The target is a bacterial GIY-YIG domain-containing protein.

Target sequence: MIKFTDFIKDFTEGKDLSRIKVKFHKNANFCSGEKDTTQYLFEDDESKESVWTILNSWRGNSKNKETSSLLDYCDYLITFCQYNLYGSDFYIFGGIYEIKKAFPEKYGKNGYDIKLLKDYKEYRKRLIVKFKTGRVFERWYLSLQDDDIEIFELFPDIASEKFNGYQNVSIVYKNLKIALNDPTWIGALKNVKAIYAITDISNGKLYIGSACGNTGLFGRWSDYINNLTGGNQEFEDIKKINGEDYIKKNFKYSILEIFDTKTKQEYILERENYWKNVFETKKFGMNKN

Starting minibinder sequence: GLDEFDLSVVDVFRRMFKRVLPKNVPPEELAEELVEVMKEFDPDNPKKTEEKMKKVGKKFGVSPKDTKSIIFLVALFFTNFPDVLEELRRRHR

Predicted structure:
Amino acid sequence: MIKFTDFIKDFTEGKDLSRIKVKFHKNANFCSGEKDTTQYLFEDDESKESVWTILNSWRGNSKNKETSSLLDYCDYLITFCQYNLYGSDFYIFGGIYEIKKAFPEKYGKNGYDIKLLKDYKEYRKRLIVKFKTGRVFERWYLSLQDDDIEIFELFPDIASEKFNGYQNVSIVYKNLKIALNDPTWIGALKNVKAIYAITDISNGKLYIGSACGNTGLFGRWSDYINNLTGGNQEFEDIKKINGEDYIKKNFKYSILEIFDTKTKQEYILERENYWKNVFETKKFGMNKN
Amino acid sequence: GLDEFDLSVVDVFRRMFKRVLPKNVPPEELAEELVEVMKEFDPDNPKKTEEKMKKVGKKFGVSPKDTKSIIFLVALFFTNFPDVLEELRRRHR
């Protein structure tokens, strides 16, 4: 077990620990539909107008509320938000903020003037911790026991966003590479056989293929991510002529039709031919046959 | 009337909604009406509150997709600042 308190000590050493808070943002608890605070972290552009910044910097009007503001007398805020793909006790790291104006006089603006620090910024959107919160979502750092927060996983690149259903899958190489390391995406793509399209976004040409193997669409798209061509001769030719970076920059992977894993290969191949005819990919696309 | 506390909550929603709504939707008036809805929030029947917020979104000509987004933002804020919601409700009584 790697303890978060050990992991972060290069930042905390030499600081007044009594002025550090840790906040665990929760997903919404009274609204139906998709509830994922990681969405607002992932789209954070670090401006004071981003939803993530607003959530970490709001302060109520002091005239109408006692000095119960959560960041008063706080120099630094270490931020996390719930990472639902792993469960309610898992959180993804949002970075460390310096709190500039702990007592702002002008409410209705940002509340607190906060700055995302470069310290540990490389771990934003990549570091997953396990922490069983009680009723209190925001803790003074000194209230934490050394084993309260466990380092669970560090992704090699930003953690993928939530899988939004098969009908919404249209994803460029870079994002697919990340998605194929996400357990929710892995599970979803293993559970289906599919007809898929690969679009060269530089010229609009399409390749139509099918995934019929034992690991479903996951296995087939893993081949494409791992060796760029998936053993596909048409893409081997493109790789020879244009290089690997061409495929990485220009290929987009989309689902056209899904099938349950019990669907016979003969039917799926018939559906593949149907889509080849719809888009005329033998004439105008990237299909040789 | 909205008092000064109410307006501080309205301001956070105005800022969030401005980010996610088309420019022709007035985010301040929308936020004010949603704060009024949340004053009557019933934790035992949150679906009733969600339906009221959908009606407000429709009143302002907000698409169903964008209405879902603003409802999530309202819910997200109060989930992470539950004392603010309780104070808002307390003041309404």

Every structure and every verdict on binding here comes from computation, and none has been measured.

## Round 1: Met16Trp and Leu76Arg

Against the starting design, our first parent, the Met16Trp and Leu76Arg variant loses heavily on predicted affinity. In the parent, binder Met16 in helix 1 rests against target Ile54, while binder Leu76 in helix 4 nestles among target Thr37, Tyr40 and Leu55. The variant cannot be placed reliably on the target, so its contacts are unknown. A charge in a largely nonpolar site could be costly, as could the bulk of tryptophan, but the pair does not tell us which matters. Neither edit is kept.

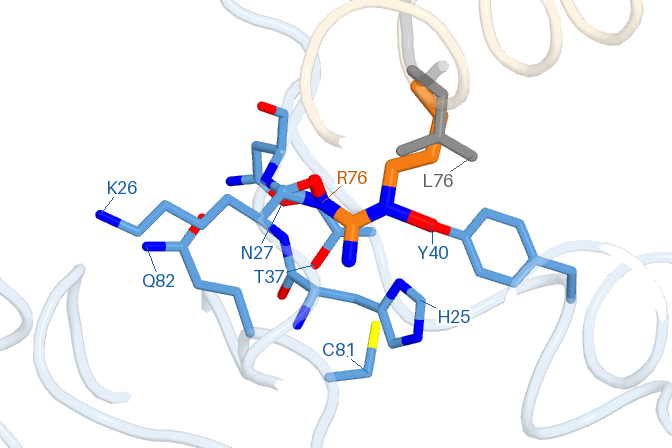
Leu76Arg near target Thr37 and Tyr40, with the old side chain in gray, the new one in orange and target residues in blue. Throughout, dashed lines are the polar contacts of just the one model drawn; a bond that most other predictions lack is treated as absent in the text.

## Round 2: Pro46Ala

Versus the parent, the Pro46Ala variant is predicted to be a far weaker binder. Binder Pro46, in helix 3, only grazes target Phe30, yet with alanine there no dependable binding arrangement emerges. So faint a contact does not explain the loss. Proline restricts the backbone, and it may help hold this part of the binder in shape. It stays.

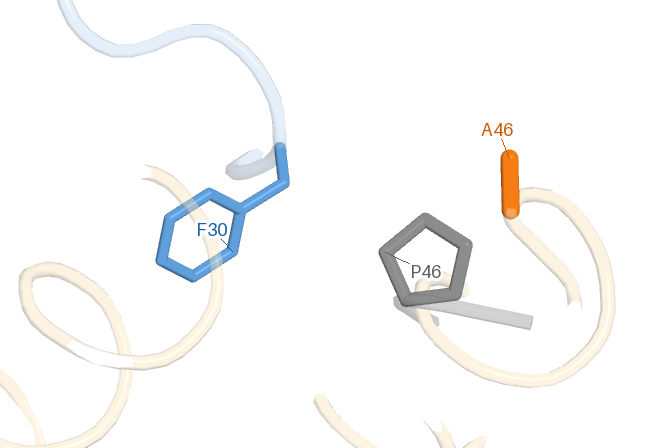
Pro46Ala beside target Phe30, with the variant laid onto the parent's pose.

## Round 3: Met38Arg and Phe78Ala

If the binder acquires Met38Arg and Phe78Ala, the complex is expected to be much less stable. Binder Met38 in helix 2 and Phe78 in helix 4 both lie against Phe30, an aromatic residue on a target loop. The variant's position on the target is too uncertain to read contacts from. One edit adds charge and the other removes a ring, so together they plausibly spoil the nonpolar cradle around that residue. The parent is unchanged.

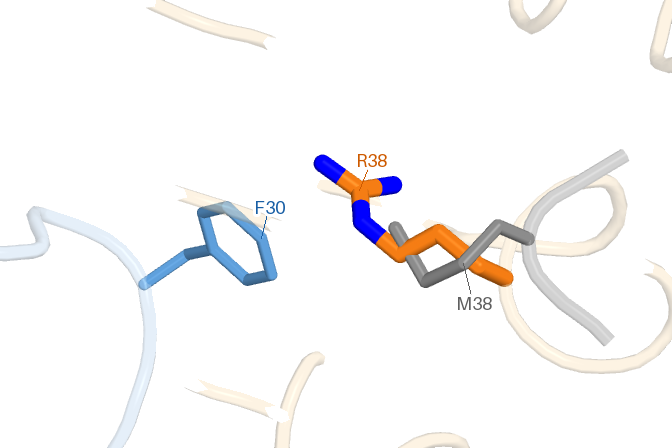
Met38Arg and target Phe30, with the variant superimposed on the parent's pose.

## Round 4: Arg19Asn and Leu73Trp

Carrying Arg19Asn and Leu73Trp, the binder is predicted to attach less firmly. Binder Arg19, in helix 1, forms a salt bridge with target Asp45, hydrogen-bonds to Ser47 and touches Ser50. The shorter, neutral asparagine gives these up and just brushes target Glu49 and Val51. In helix 4, binder Trp73 meets target Tyr40 and Val51, as leucine did. The lost salt bridge is the visible suspect, although the larger ring may contribute. Both edits are dropped.

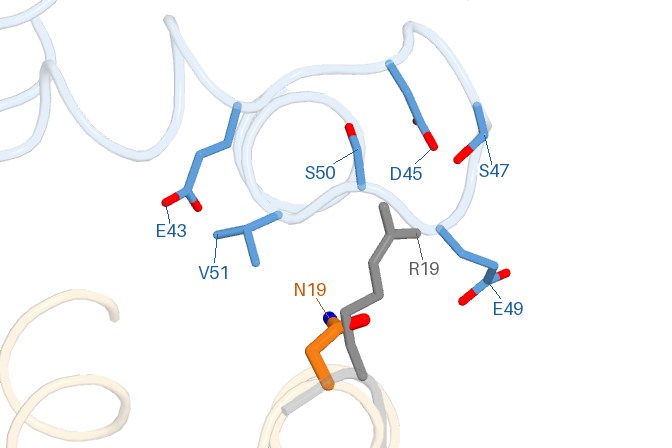
Arg19Asn near target Asp45, Ser47, Glu49 and Val51.

## Round 5: Val12Lys and Arg19Tyr

The Val12Lys and Arg19Tyr variant loses to the parent on computed affinity. In helix 1, binder Lys12 retains valine's contact with target Trp58 and adds a hydrogen bond to the backbone of target Asn110. Binder Tyr19 lies along target Glu49, Ser50 and Val51, but lacks arginine's links to Asp45 and Ser47. Together with round 4, this suggests that the acidic target loop prefers a positive partner, though a second edit clouds each comparison. We keep the parent.

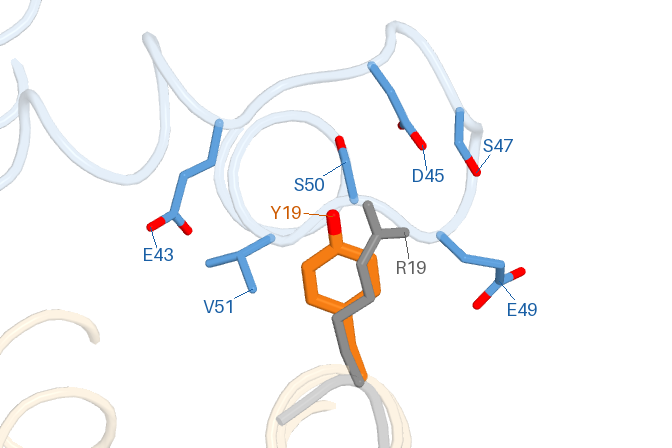
Arg19Tyr beside the target stretch that includes Asp45, Glu49, Ser50 and Val51.

## Round 6: Ala75Ile

Compared with the parent, the Ala75Ile variant is probably the weaker binder. Position 75 of binder helix 4 touches target Phe30 with either side chain. With isoleucine, however, binder Met38 and Phe78 lose touch with that ring, and binder Thr79 loses its hydrogen bond to the side chain of target Asn29. The branched residue seems to crowd the target loop away from its other partners. The edit is discarded.

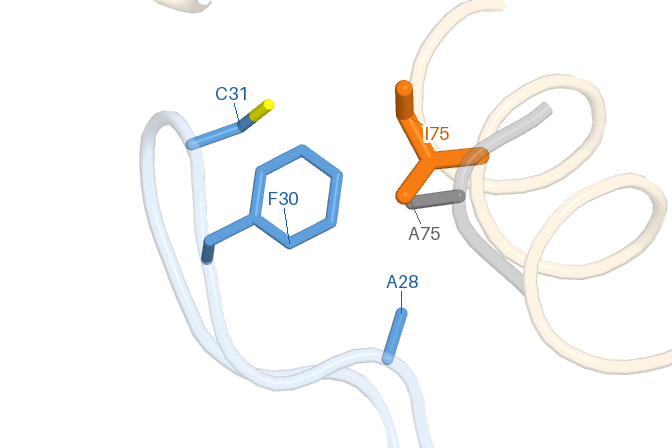
Ala75Ile next to target Ala28, Phe30 and Cys31.

## Round 7: Leu73Ile

With Leu73Ile in the binder, the modelled complex is about as stable as before. Binder Leu73 sits against target Tyr40 and Val51, whereas isoleucine makes only a glancing contact with Tyr40. Since the looser fit costs nothing evident, close packing here may be of modest importance. A tie does not replace the parent, so leucine remains.

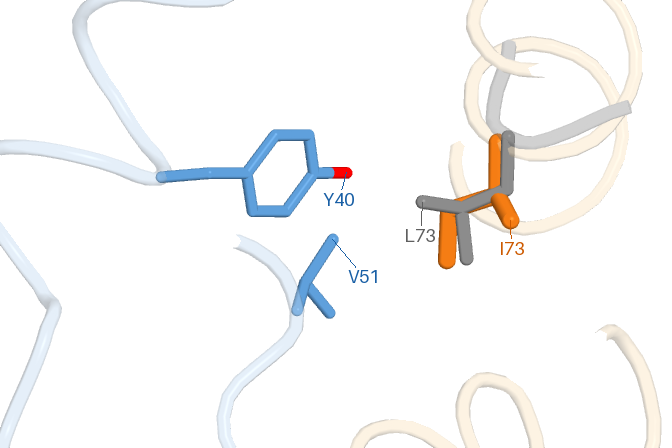
Leu73Ile facing target Tyr40 and Val51.

## Round 8: Met16Leu

Carrying Met16Leu, the binder is expected to grip the target more firmly. Methionine at this helix 1 position contacts target Ile54, and leucine reaches both Ile54 and Val51. Leucine suits a helix and is less flexible than methionine, so it may cover this nonpolar patch better while giving up less freedom on binding. The variant becomes the parent.

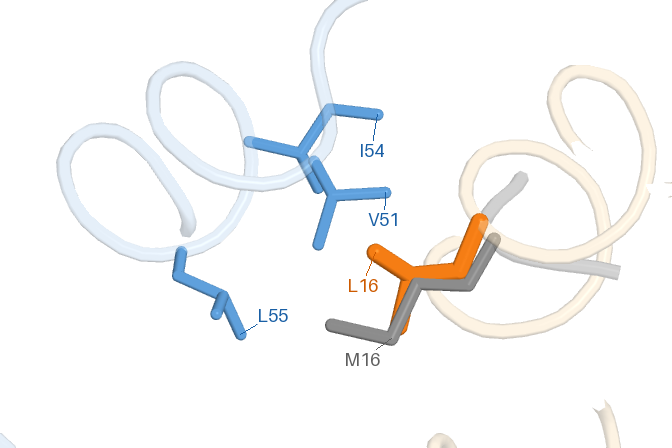
Met16Leu against target Val51, Ile54 and Leu55.

## Round 9: Phe72His and Ala75Ser

Against the new parent, the Phe72His and Ala75Ser variant wins on predicted affinity. Both edits lie in helix 4. In the parent, binder Phe72 touches target Ala28, Cys31, Lys35, Asp36 and Tyr40. Histidine keeps the contacts with Lys35 and Tyr40 and adds a hydrogen bond to the latter. Binder Ser75 preserves alanine's contacts with target Phe30 and Cys31 while hydrogen-bonding to the Phe30 backbone.

Elsewhere, binder Glu50 gains contact with target Cys31 and binder Leu76 with target Asn27, while binder Asp11 parts from target Lys109. Serine appears small enough to avoid the crowding of round 6, and both new residues satisfy polar groups on the target. We cannot divide the credit, and both go forward.

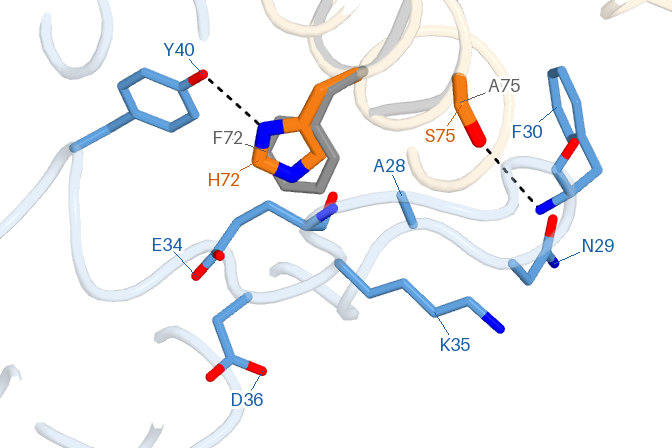
Phe72His and Ala75Ser near target Phe30, Lys35 and Tyr40, with the old binder laid onto the new pose.

## Round 10: Leu16Pro

Versus the parent, the Leu16Pro variant is likely to be a much weaker binder, according to the prediction. Binder Pro16 still touches target Ile54 but no longer reaches Val51, and a new contact between binder His72 and target Cys31 does not compensate. Proline cannot donate a backbone hydrogen bond, so it probably disturbs helix 1 as well. Leucine is retained.

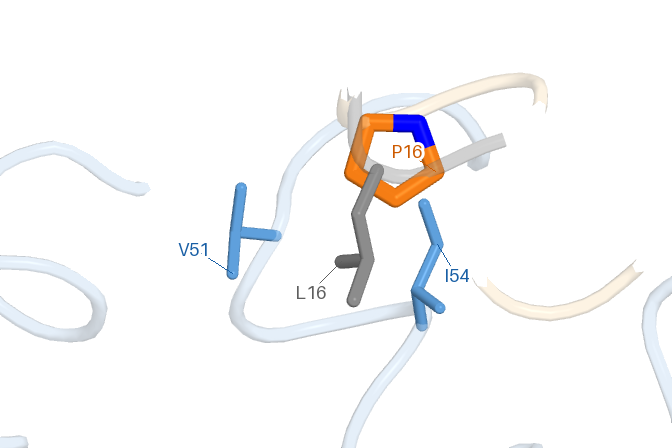
Leu16Pro beside target Val51 and Ile54.

## Round 11: Leu16Val and Glu50Asp

Should the binder take on Leu16Val and Glu50Asp, the complex is predicted to be less stable. Binder Val16 holds on to target Ile54 but falls short of Val51. In helix 3, binder Asp50 preserves glutamate's hydrogen bonds to the backbone and side chain of target Ser32, yet loses its snug fit against Cys31 and Ser32.

New hydrogen bonds appear from binder Arg19 to target Ser47 and from binder His72 to target Gln39. Even so, shortening the edited side chains seems to cost more than these return. Neither edit is adopted.

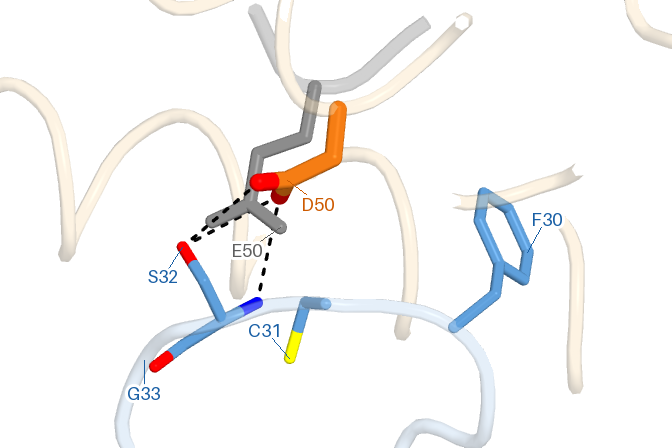
Glu50Asp by the target loop carrying Cys31, Ser32 and Gly33.

## Round 12: Arg15Glu

With Arg15Glu, the binder is modelled as attaching less firmly. In the parent, Arg15 of helix 1 forms a salt bridge with target Glu49 and leans on Ile54. Glutamate does neither and instead touches target Lys109. Binder Leu76 also loses contact with target Asn27, and binder Phe78 with target Phe30. Reversing the charge near an acidic residue is a likely cause of the decline, so arginine stays.

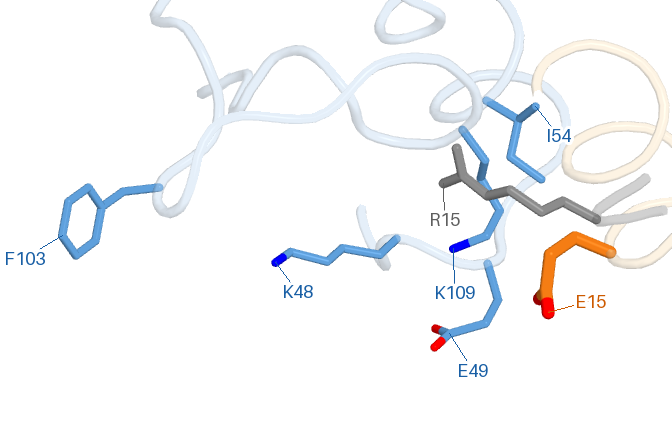
Arg15Glu amid target Glu49, Ile54 and Lys109.

## Round 13: Arg15Ile and Glu50Tyr

The Arg15Ile and Glu50Tyr variant falls far behind the parent on predicted affinity. Binder Ile15 maintains contact with target Ile54 but cannot pair with Glu49. Binder Tyr50 touches target Cys31 and forfeits the hydrogen bonds to Ser32. Binder Pro46 moves against target Phe30 while binder Phe78 leaves it. Removing polar anchors at separate sites may account for the large drop, though their shares are unknown. The parent stands.

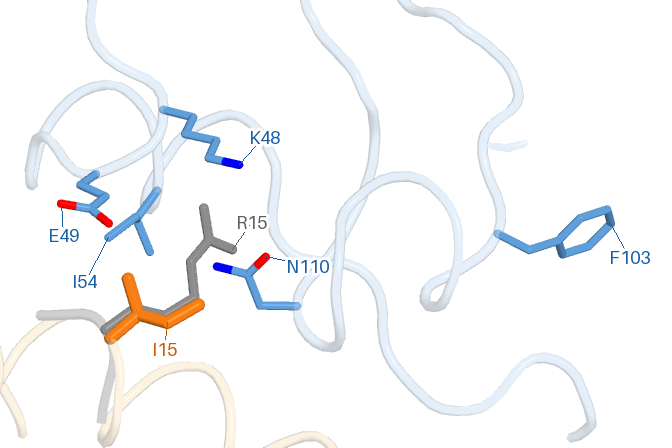
Arg15Ile near target Lys48, Glu49 and Ile54.

## Round 14: Ile70Val and Val84Thr

Set beside the parent, the Ile70Val and Val84Thr variant is probably the stronger binder. Position 70 in binder helix 4 has no consistent contact with the target before or after. In helix 5, binder Thr84 lies against target Trp58 as valine did, and now hydrogen-bonds to it too. Binder Val9 also comes to touch Trp58, and binder His72 bonds to the backbone of target Asp36.

Threonine offers roughly valine's shape plus a hydroxyl, an appealing explanation for the gain, but Val70 could act indirectly. Both edits enter the parent.

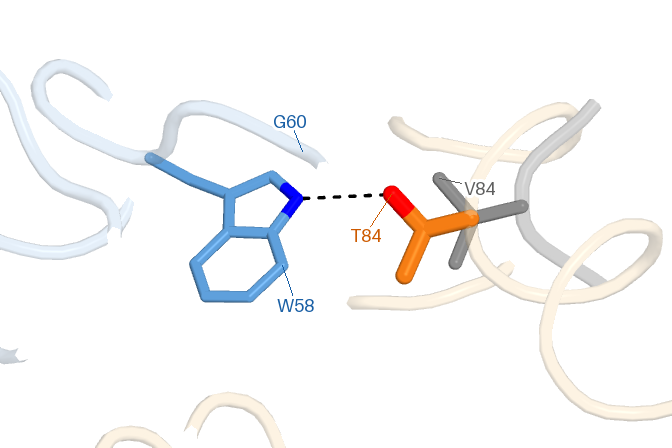
Val84Thr beside target Trp58 and Gly60.

## Round 15: Phe5Met and Arg15Tyr

Assuming the binder acquires Phe5Met and Arg15Tyr, both in helix 1, the computed complex is less stable. Binder Phe5 rests on target Asn61, whereas methionine finds no lasting partner. Binder Arg15 pairs with target Glu49, bonds to the Lys48 backbone and touches Ile54; tyrosine merely skims target Glu49, Ile54 and Lys106. Binder His72 also loses its packing against target Glu34. Either edit could be responsible, although every replacement tried for Arg15 sacrifices the salt bridge. Both are rejected.

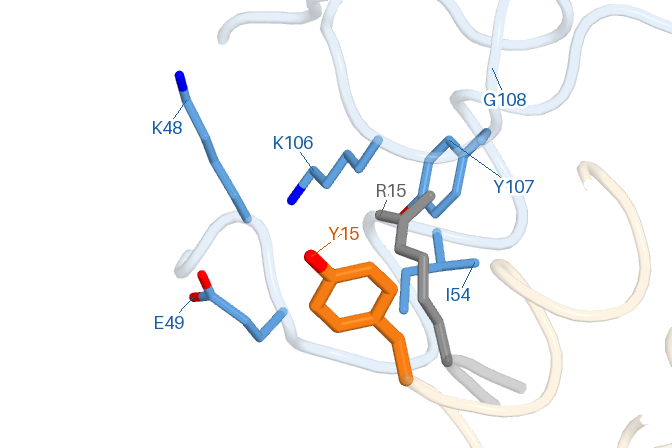
Arg15Tyr near target Lys48, Glu49, Ile54 and Lys106.

## What the target asks of a binder

The best design comes from round 14 and carries Met16Leu, Ile70Val, Phe72His, Ala75Ser and Val84Thr. It is predicted to bind far better than the starting design, with a confidently modelled interface.

Final sequence: GLDEFDLSVVDVFRRLFKRVLPKNVPPEELAEELVEVMKEFDPDNPKKTEEKMKKVGKKFGVSPKDTKSVIHLVSLFFTNFPDTLEELRRRHR

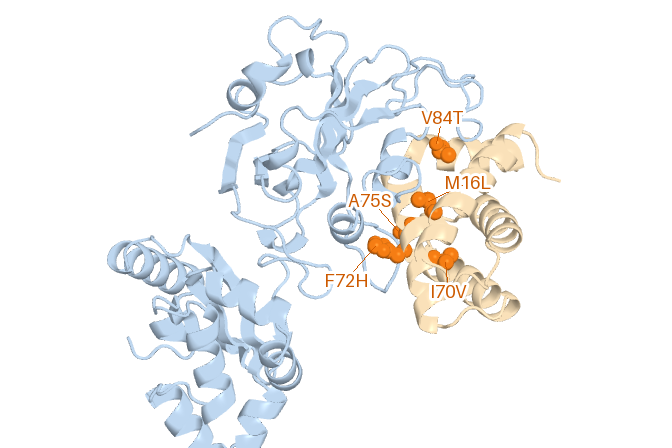
The final complex, with the target in pale blue, the binder in pale orange and side chains that differ from the start as orange spheres.

The predictions favor nonpolar cover for the target's hydrophobic residues. Binder Leu16 spans target Val51 and Ile54, and binder Leu76 fits among target Thr37, Tyr40 and Leu55. Binder Met38, Phe41 and Phe78 surround target Phe30, while binder Val9, Val12, Phe77 and Phe81 meet target Trp58. Binder position 73 accepts leucine or isoleucine.

Around these patches, the predictions favor well-matched polar groups. Binder Arg15 and Arg19 answer target Glu49 and Asp45, and binder Glu50 reaches target Ser32. Binder His72, Ser75 and Thr84 add hydrogen bonds to target Tyr40, the Phe30 backbone and Trp58 respectively, though each arrived as part of a pair. Binder Thr79 and Asn80, never varied, bond to target Asn29 and the Lys26 backbone.

The clearest changes to avoid in the binder are proline at 16, a bulky branched residue at 75, a negative charge at 15 and alanine in place of Pro46. The paired edits also caution, less decisively, against putting charge into the nonpolar sites or removing the side chains that reach the target's acidic and polar loops.